The surface this nanobody covers on its target, a DUF3888 domain-containing protein from Bacillales, spans part of a helix, the adjoining loop and neighbouring β-strands. It mixes charged and hydrophobic side chains. All structures and binding effects described here are computed predictions, and however plausible, none has been measured.

Target: MRRPSILLVSITLLFLITTKVYSQDELTREKLLEETLLVRFDPTILEITDKLFMCERIIDIKRVDGDRKHEITIEVVTFEQAHSPPYDLFRITLIDTPSEINVINVKRARNLSTEQLNKHCGFKEGDM

Starting nanobody: QVQLQQSGGGLVQAGGSLRLSCAASGRTVFPYAVGWFRQAPGKEREFVGGIRLAIDKTTYADSVRGRFTISRDDAKATVYLQMNSLKPEDTAVYYCATGRRARALERPETYTIWGQGTQVTVSS

The predicted pose of the binder on its target:
Amino acid sequence: MRRPSILLVSITLLFLITTKVYSQDELTREKLLEETLLVRFDPTILEITDKLFMCERIIDIKRVDGDRKHEITIEVVTFEQAHSPPYDLFRITLIDTPSEINVINVKRARNLSTEQLNKHCGFKEGDM
Amino acid sequence: QVQLQQSGGGLVQAGGSLRLSCAASGRTVFPYAVGWFRQAPGKEREFVGGIRLAIDKTTYADSVRGRFTISRDDAKATVYLQMNSLKPEDTAVYYCATGRRARALERPETYTIWGQGTQVTVSS
């Protein structure tokens, strides 16, 4: 009974481990930071939209006055029960400080087409 | 820092019309809500109507539905209450209000900034 070379198995396992860790850290770190920040704004976004939403994105962040006050622009897509149309795109600009979150501007694009929805949400044909 | 300045009240005969204005002073835009309330002498303040600005959704008390209309002019940071087919029972001091909440329009607790009030008197 011959066992495979311990060296070959060890090199392959190390490569798989490092590839997985690097890919997971790169792919998830930026996304997890964005998600963590977006969760903070969910109650404020709901207050504005009065509807459930998906496809949340931070599209711009600016410092306003030092490192404790930021102007943040967020896009979300609202939907009806069971993720049904109409789909509206909201672009919300807010000021985030340690003591409060305040919306300063809202723009709304109503009734997105399926193509617009898929492009904005990153859906491919058939994903829905 | 945001203050609301009201105008447009006065005396009108029954069946007449008035338009009330509620203008924000300062730099803040109203992306949340504006509510209209009224208080007649010896009565509790009551909700008249309101608007959720981000979604252009208006809500009215049953007593004014179909007679009163809320509109806005974003360039002037102003919300209007158009009052048509006025009745003597519409006589009251009218208040506009706003804040950093948009839900539960009919509750005074939703609002942190109130206008000074304007008298509307409807003669029979």

Residues are numbered sequentially along each chain, without an antibody numbering scheme. Each mutant is built on and compared with the working design, the best so far.

## Mutant 1: positions 32 and 102

Let's talk about p.Tyr32Leu with p.Ala102Val. The pair is predicted to help binding.

In CDR1, Leu32 keeps tyrosine's packing against target Ile48 but gives up its contacts with target Asn102 and Val103. In CDR3, Val102 retains a backbone hydrogen bond to target Glu47 and adds packing there. Binder Pro31 leaves target Val103 and Ile104, while binder Phe30 settles against them and forms a backbone-to-backbone hydrogen bond with Val103. This rearrangement may explain the gain, though neither substitution can be credited alone. Both enter the working design.

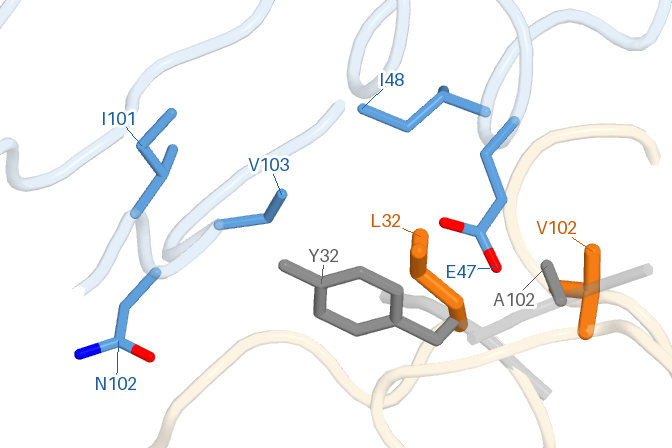
p.Tyr32Leu and p.Ala102Val (old side chains gray, new ones orange), with target Glu47, Ile48, Asn102 and Val103 in blue. The close-ups each come from a single predicted structure, whose polar contacts are dashed; some don't hold up in repeat predictions, and the text doesn't count them.

## Mutant 2: positions 52 and 54

The interface after p.Arg52Trp and p.Ala54Arg is predicted to be far less stable.

No reliable pose emerges. In the working design's CDR2, Arg52 forms a salt bridge with target Asp50 and a hydrogen bond to the backbone of target Glu47, while Ala54 rests on target Ile48. Tryptophan cannot supply the charge, and arginine may be too long for the alanine's place.

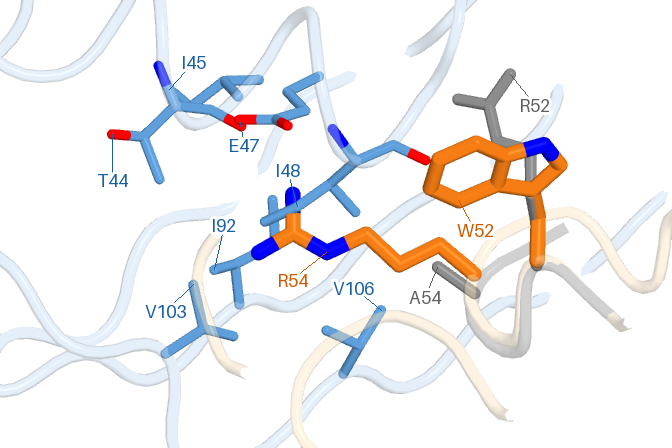
p.Arg52Trp and p.Ala54Arg laid onto the working design's pose, near target Glu47, Ile48 and Val106.

## Mutant 3: positions 32 and 102

If you make p.Leu32Phe and p.Val102Phe, predicted binding falls sharply.

The binder's placement becomes uncertain. Its Leu32 and Val102 normally lie against target Ile48 and Glu47, and two rings may crowd this stretch of helix. The starting design accommodates tyrosine at 32, however, so ring size there is an incomplete explanation.

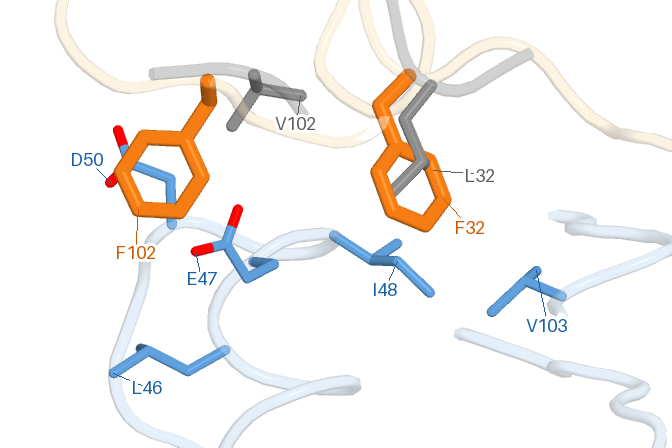
p.Leu32Phe and p.Val102Phe beside target Glu47 and Ile48.

## Mutant 4: positions 52 and 56

Consider p.Arg52Glu with p.Asp56Asn. Together they are expected to hurt binding badly.

The complex has no dependable model. Glutamate replaces the binder's positive partner for target Asp50 with a like charge, which probably repels it. Binder Asp56, in CDR2, only grazes target Arg108, so its part is harder to judge.

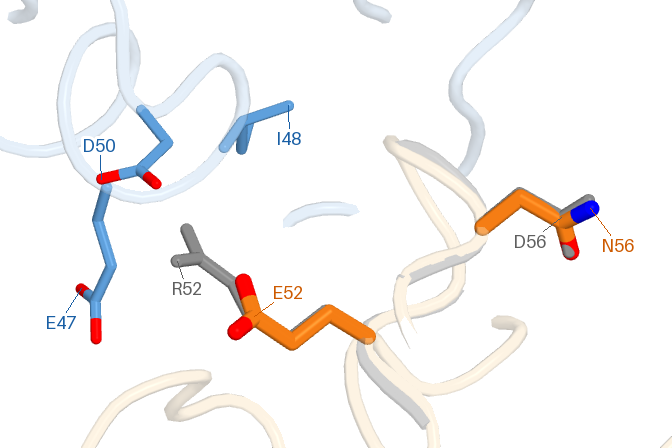
p.Arg52Glu and p.Asp56Asn laid onto the working design's pose, with target Glu47, Ile48 and Asp50.

## Mutant 5: positions 28 and 54

After p.Thr28Ile and p.Ala54Leu, the modelled interface is much less stable.

Where the binder sits is left unresolved. Its Thr28, in CDR1, has no lasting target contact to lose, whereas its Ala54 packs against target Ile48. Leucine's extra bulk at that close contact seems the likelier problem.

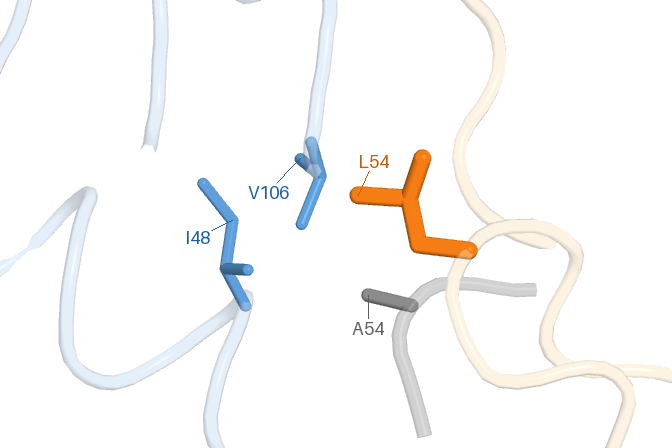
p.Ala54Leu next to target Ile48 and Val106.

## Mutant 6: positions 28 and 30

If you make p.Thr28Arg and p.Phe30Tyr, predicted binding goes up.

Where threonine made no steady contact, Arg28 reaches a salt bridge with target Glu71 and packs against target Ile104. Tyr30 preserves phenylalanine's backbone hydrogen bond to target Val103 and its packing from Val103 through Val106. Binder Leu32 also picks up target Glu47, and binder Ala54 touches target Val106. The new charge pair is a plausible source of the gain, although it is not tested separately. Both substitutions join the working design.

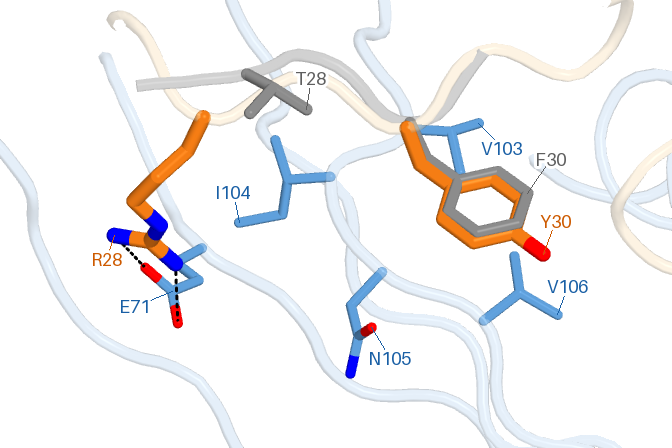
p.Thr28Arg and p.Phe30Tyr with target Glu71 and Val103 through Val106.

## Mutant 7: positions 29 and 52

Let's talk about p.Val29Leu with p.Arg52Gln. This pair is predicted to weaken binding.

Leu29 in CDR1, like the valine before it, only brushes the target strand. Gln52 loses arginine's hold on target Asp50 and the Glu47 backbone, and finds no stable replacement. A neutral, shorter side chain appears inadequate at this acidic spot.

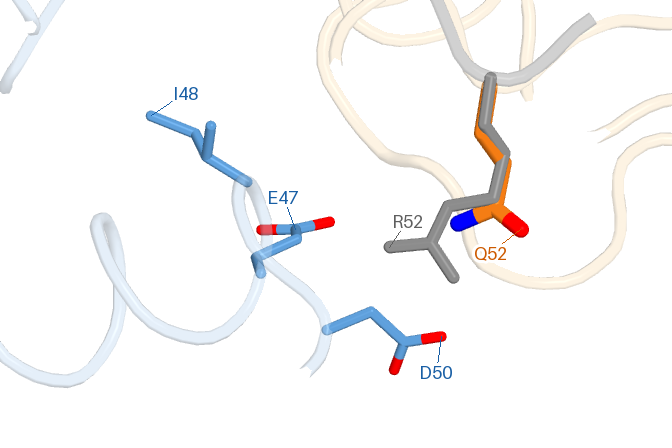
p.Arg52Gln near target Glu47, Ile48 and Asp50.

## Mutant 8: positions 56 and 100

The interface after p.Asp56Trp and p.Arg100Tyr is expected to be far less stable.

No binding arrangement can be trusted. Binder Arg100, in CDR3, normally makes a salt bridge with target Glu100 and a hydrogen bond to target Asn102, and tyrosine removes the charge. Tryptophan at 56 also puts a large ring where an acid skirted target Arg108 and Arg110. Either change could contribute.

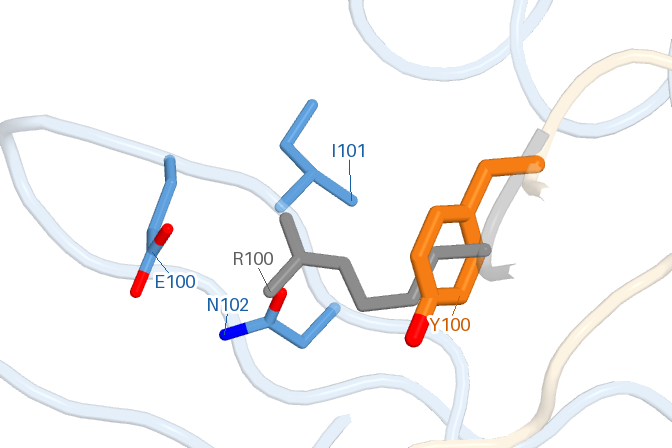
p.Arg100Tyr with target Glu100, Ile101 and Asn102.

## Mutant 9: positions 56 and 101

Make p.Asp56Trp with p.Arg101Ile, and predicted binding drops steeply.

In CDR3, Arg101 packs against target Glu47 and forms a salt bridge with it, but Ile101 scarcely reaches it. Trp56 finds no consistent contact, and binder Arg100 loses its hydrogen bond to target Asn102. Binder Arg27 gains a salt bridge to target Glu100 and binder Ile55 packs against target Arg108, apparently without making up for those losses.

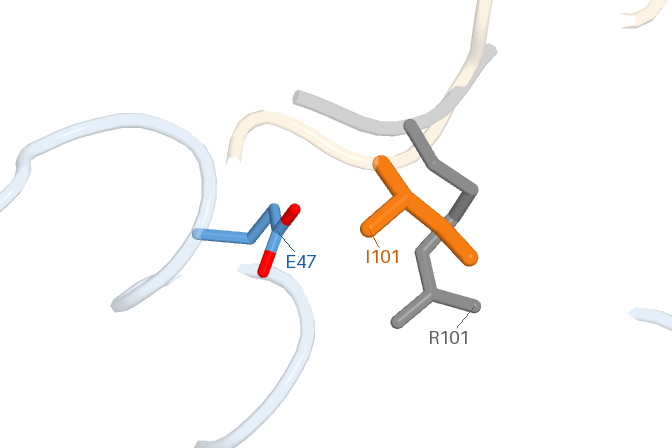
p.Arg101Ile beside target Glu47.

## Mutant 10: positions 100 and 101

Take p.Arg100Asn with p.Arg101Asn. They are predicted to hurt binding.

Both asparagines merely graze target Glu47. The arginines' salt bridges to target Glu100 and Glu47 disappear, along with the hydrogen bond to target Asn102 and binder Val102's backbone bond to Glu47. Binder Arg103 now pairs with Glu47, which may cushion the loss. Asparagine seems to lack the reach and charge these positions need.

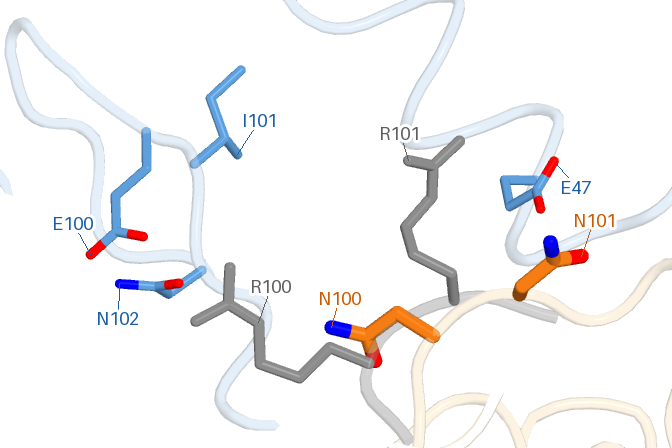
p.Arg100Asn and p.Arg101Asn with target Glu47, Glu100 and Asn102.

## Mutant 11: positions 30 and 54

With p.Tyr30Trp and p.Ala54Thr, the computed interface is much less stable.

The mutant yields no convincing pose. Binder Tyr30 lies along target Val103 through Val106, and binder Ala54 also touches Val106. Enlarging both may overfill this region and disturb the backbone hydrogen bond to Val103.

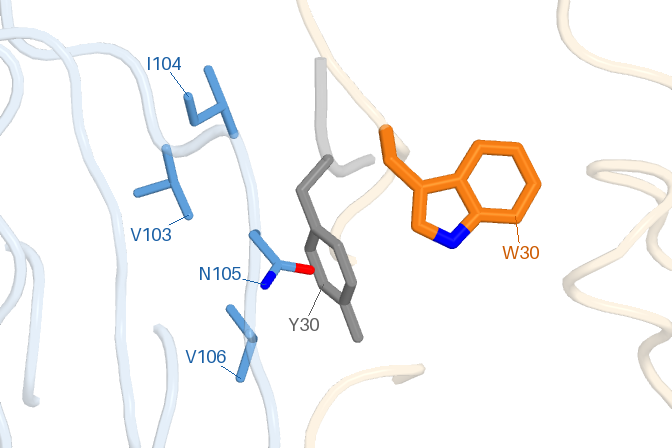
p.Tyr30Trp along target Val103 through Val106.

## Mutant 12: positions 32 and 56

If you make p.Leu32Phe and p.Asp56Leu, predicted binding goes far down.

The docking is again uncertain. Phenylalanine may fit target Glu47 and Ile48 less well than the more flexible leucine. At binder position 56, leucine removes a negative charge near target Arg108 and Arg110, which could matter despite little direct contact.

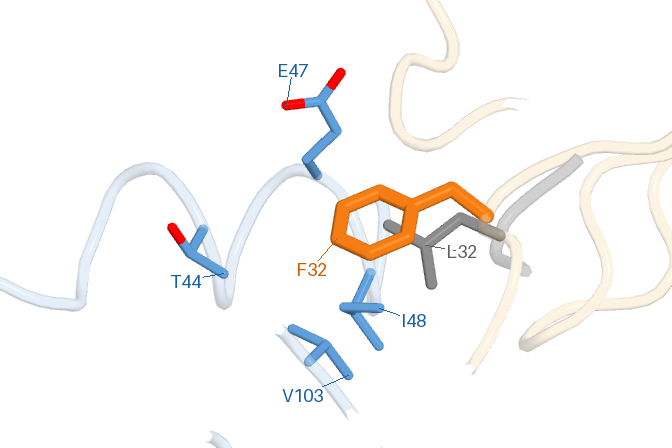
p.Leu32Phe with target Thr44, Glu47, Ile48 and Val103.

## Mutant 13: positions 28 and 30

Now for p.Arg28Gln with p.Tyr30Arg. The pair is expected to damage binding severely.

The nanobody cannot be placed with confidence. Glutamine cannot form Arg28's salt bridge with target Glu71, and arginine at 30 trades an aromatic ring for a charge against a largely hydrophobic target strand. Both plausibly loosen CDR1.

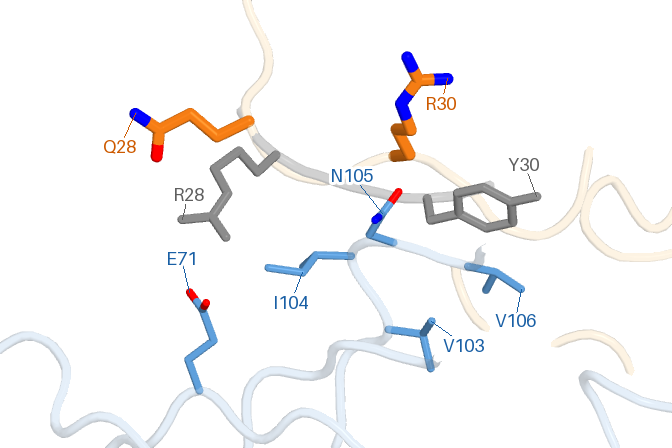
p.Arg28Gln and p.Tyr30Arg with target Glu71 and Val103 through Val106.

## Mutant 14: positions 52 and 56

The interface after p.Arg52Pro and p.Asp56Asn is predicted to be far less stable.

No credible pose remains. Proline can reproduce neither Arg52's salt bridge with target Asp50 nor its hydrogen bond to the Glu47 backbone, and may distort CDR2. The effect of neutralizing binder Asp56 cannot be separated from this.

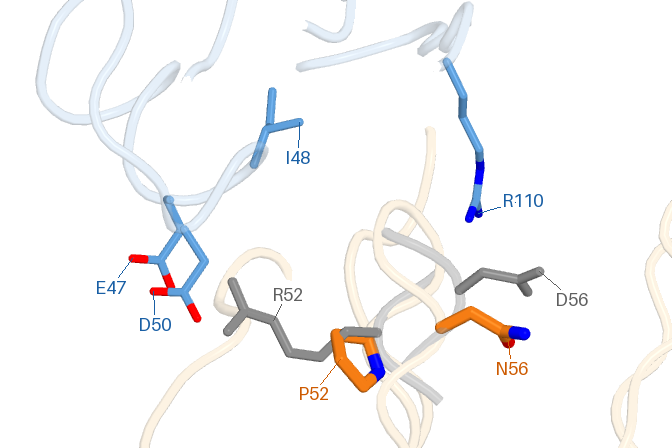
p.Arg52Pro and p.Asp56Asn with target Glu47, Asp50 and Arg110.

## Mutant 15: positions 30 and 101

If you make p.Tyr30Phe and p.Arg101Ser, predicted binding goes down.

Phe30 keeps tyrosine's contacts with the target strand. Ser101 hydrogen-bonds to target Glu47, but arginine's salt bridge and packing are gone. That exchange is the more evident cost, though the missing tyrosine hydroxyl could also count.

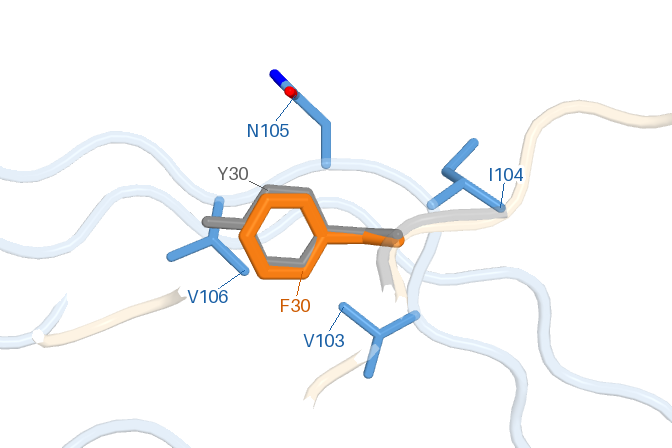
p.Tyr30Phe against target Val103 through Val106.

## Mutant 16: positions 30 and 100

Let's talk about p.Tyr30Phe with p.Arg100Asn. They are predicted to reduce binding.

Phe30 again holds the strand contacts, while Asn100 lets go of target Glu100 and Asn102 and only skims Glu47. Binder Arg101, though unchanged, loses its grip on target Glu47, and binder Ala54 leaves target Val106. This suggests that Arg100 helps position its neighbour.

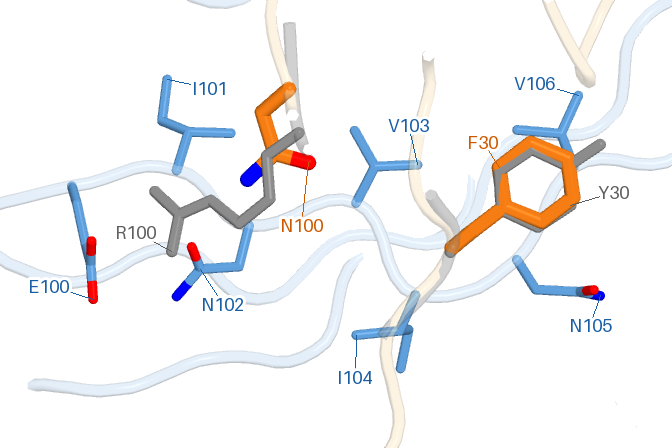
p.Tyr30Phe and p.Arg100Asn with target Glu100 through Val106.

## The final design

The best design overall is mutant 6, carrying p.Thr28Arg, p.Phe30Tyr, p.Tyr32Leu and p.Ala102Val. Its interface is confidently modelled, and its predicted binding is far better than the starting nanobody's.

Final nanobody: QVQLQQSGGGLVQAGGSLRLSCAASGRRVYPLAVGWFRQAPGKEREFVGGIRLAIDKTTYADSVRGRFTISRDDAKATVYLQMNSLKPEDTAVYYCATGRRVRALERPETYTIWGQGTQVTVSS

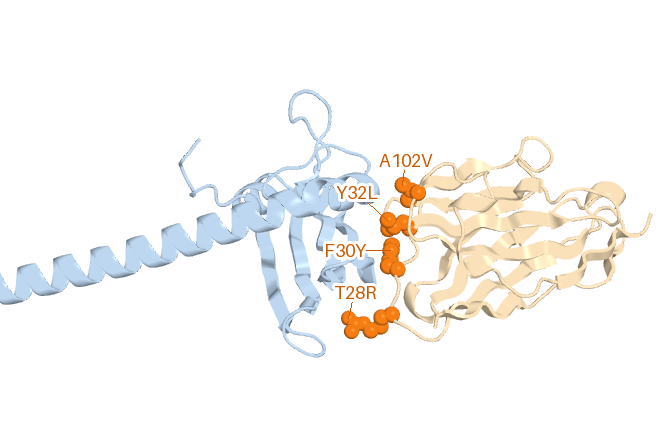
The final complex, with the target pale blue, the binder pale orange and side chains that differ from the start as orange spheres.

## What this target wants

The predictions favor long, positive side chains facing the target's acids: binder Arg28 at Glu71, Arg52 at Asp50, Arg100 at Glu100 and Arg101 at Glu47.

They also favor closely fitted packing. Tyrosine at binder position 30 covers target Val103 through Val106 and bonds to the strand's backbone, contacts that phenylalanine also makes. Binder Leu32 and Val102 meet the target helix, Ala54 touches target Val106, and Ile55 packs against target Thr49 and Phe90 with a backbone hydrogen bond to Arg108.

Since every mutant changes two positions, individual preferences remain inferences. On that basis, the predictions argue against removing those arginines, enlarging Ala54, using tryptophan or arginine at 30, or placing phenylalanine at 32 or 102. Binder Asp56 also looks safer left alone: its sparse contacts don't explain why, but every mutant replacing it is predicted to bind far worse.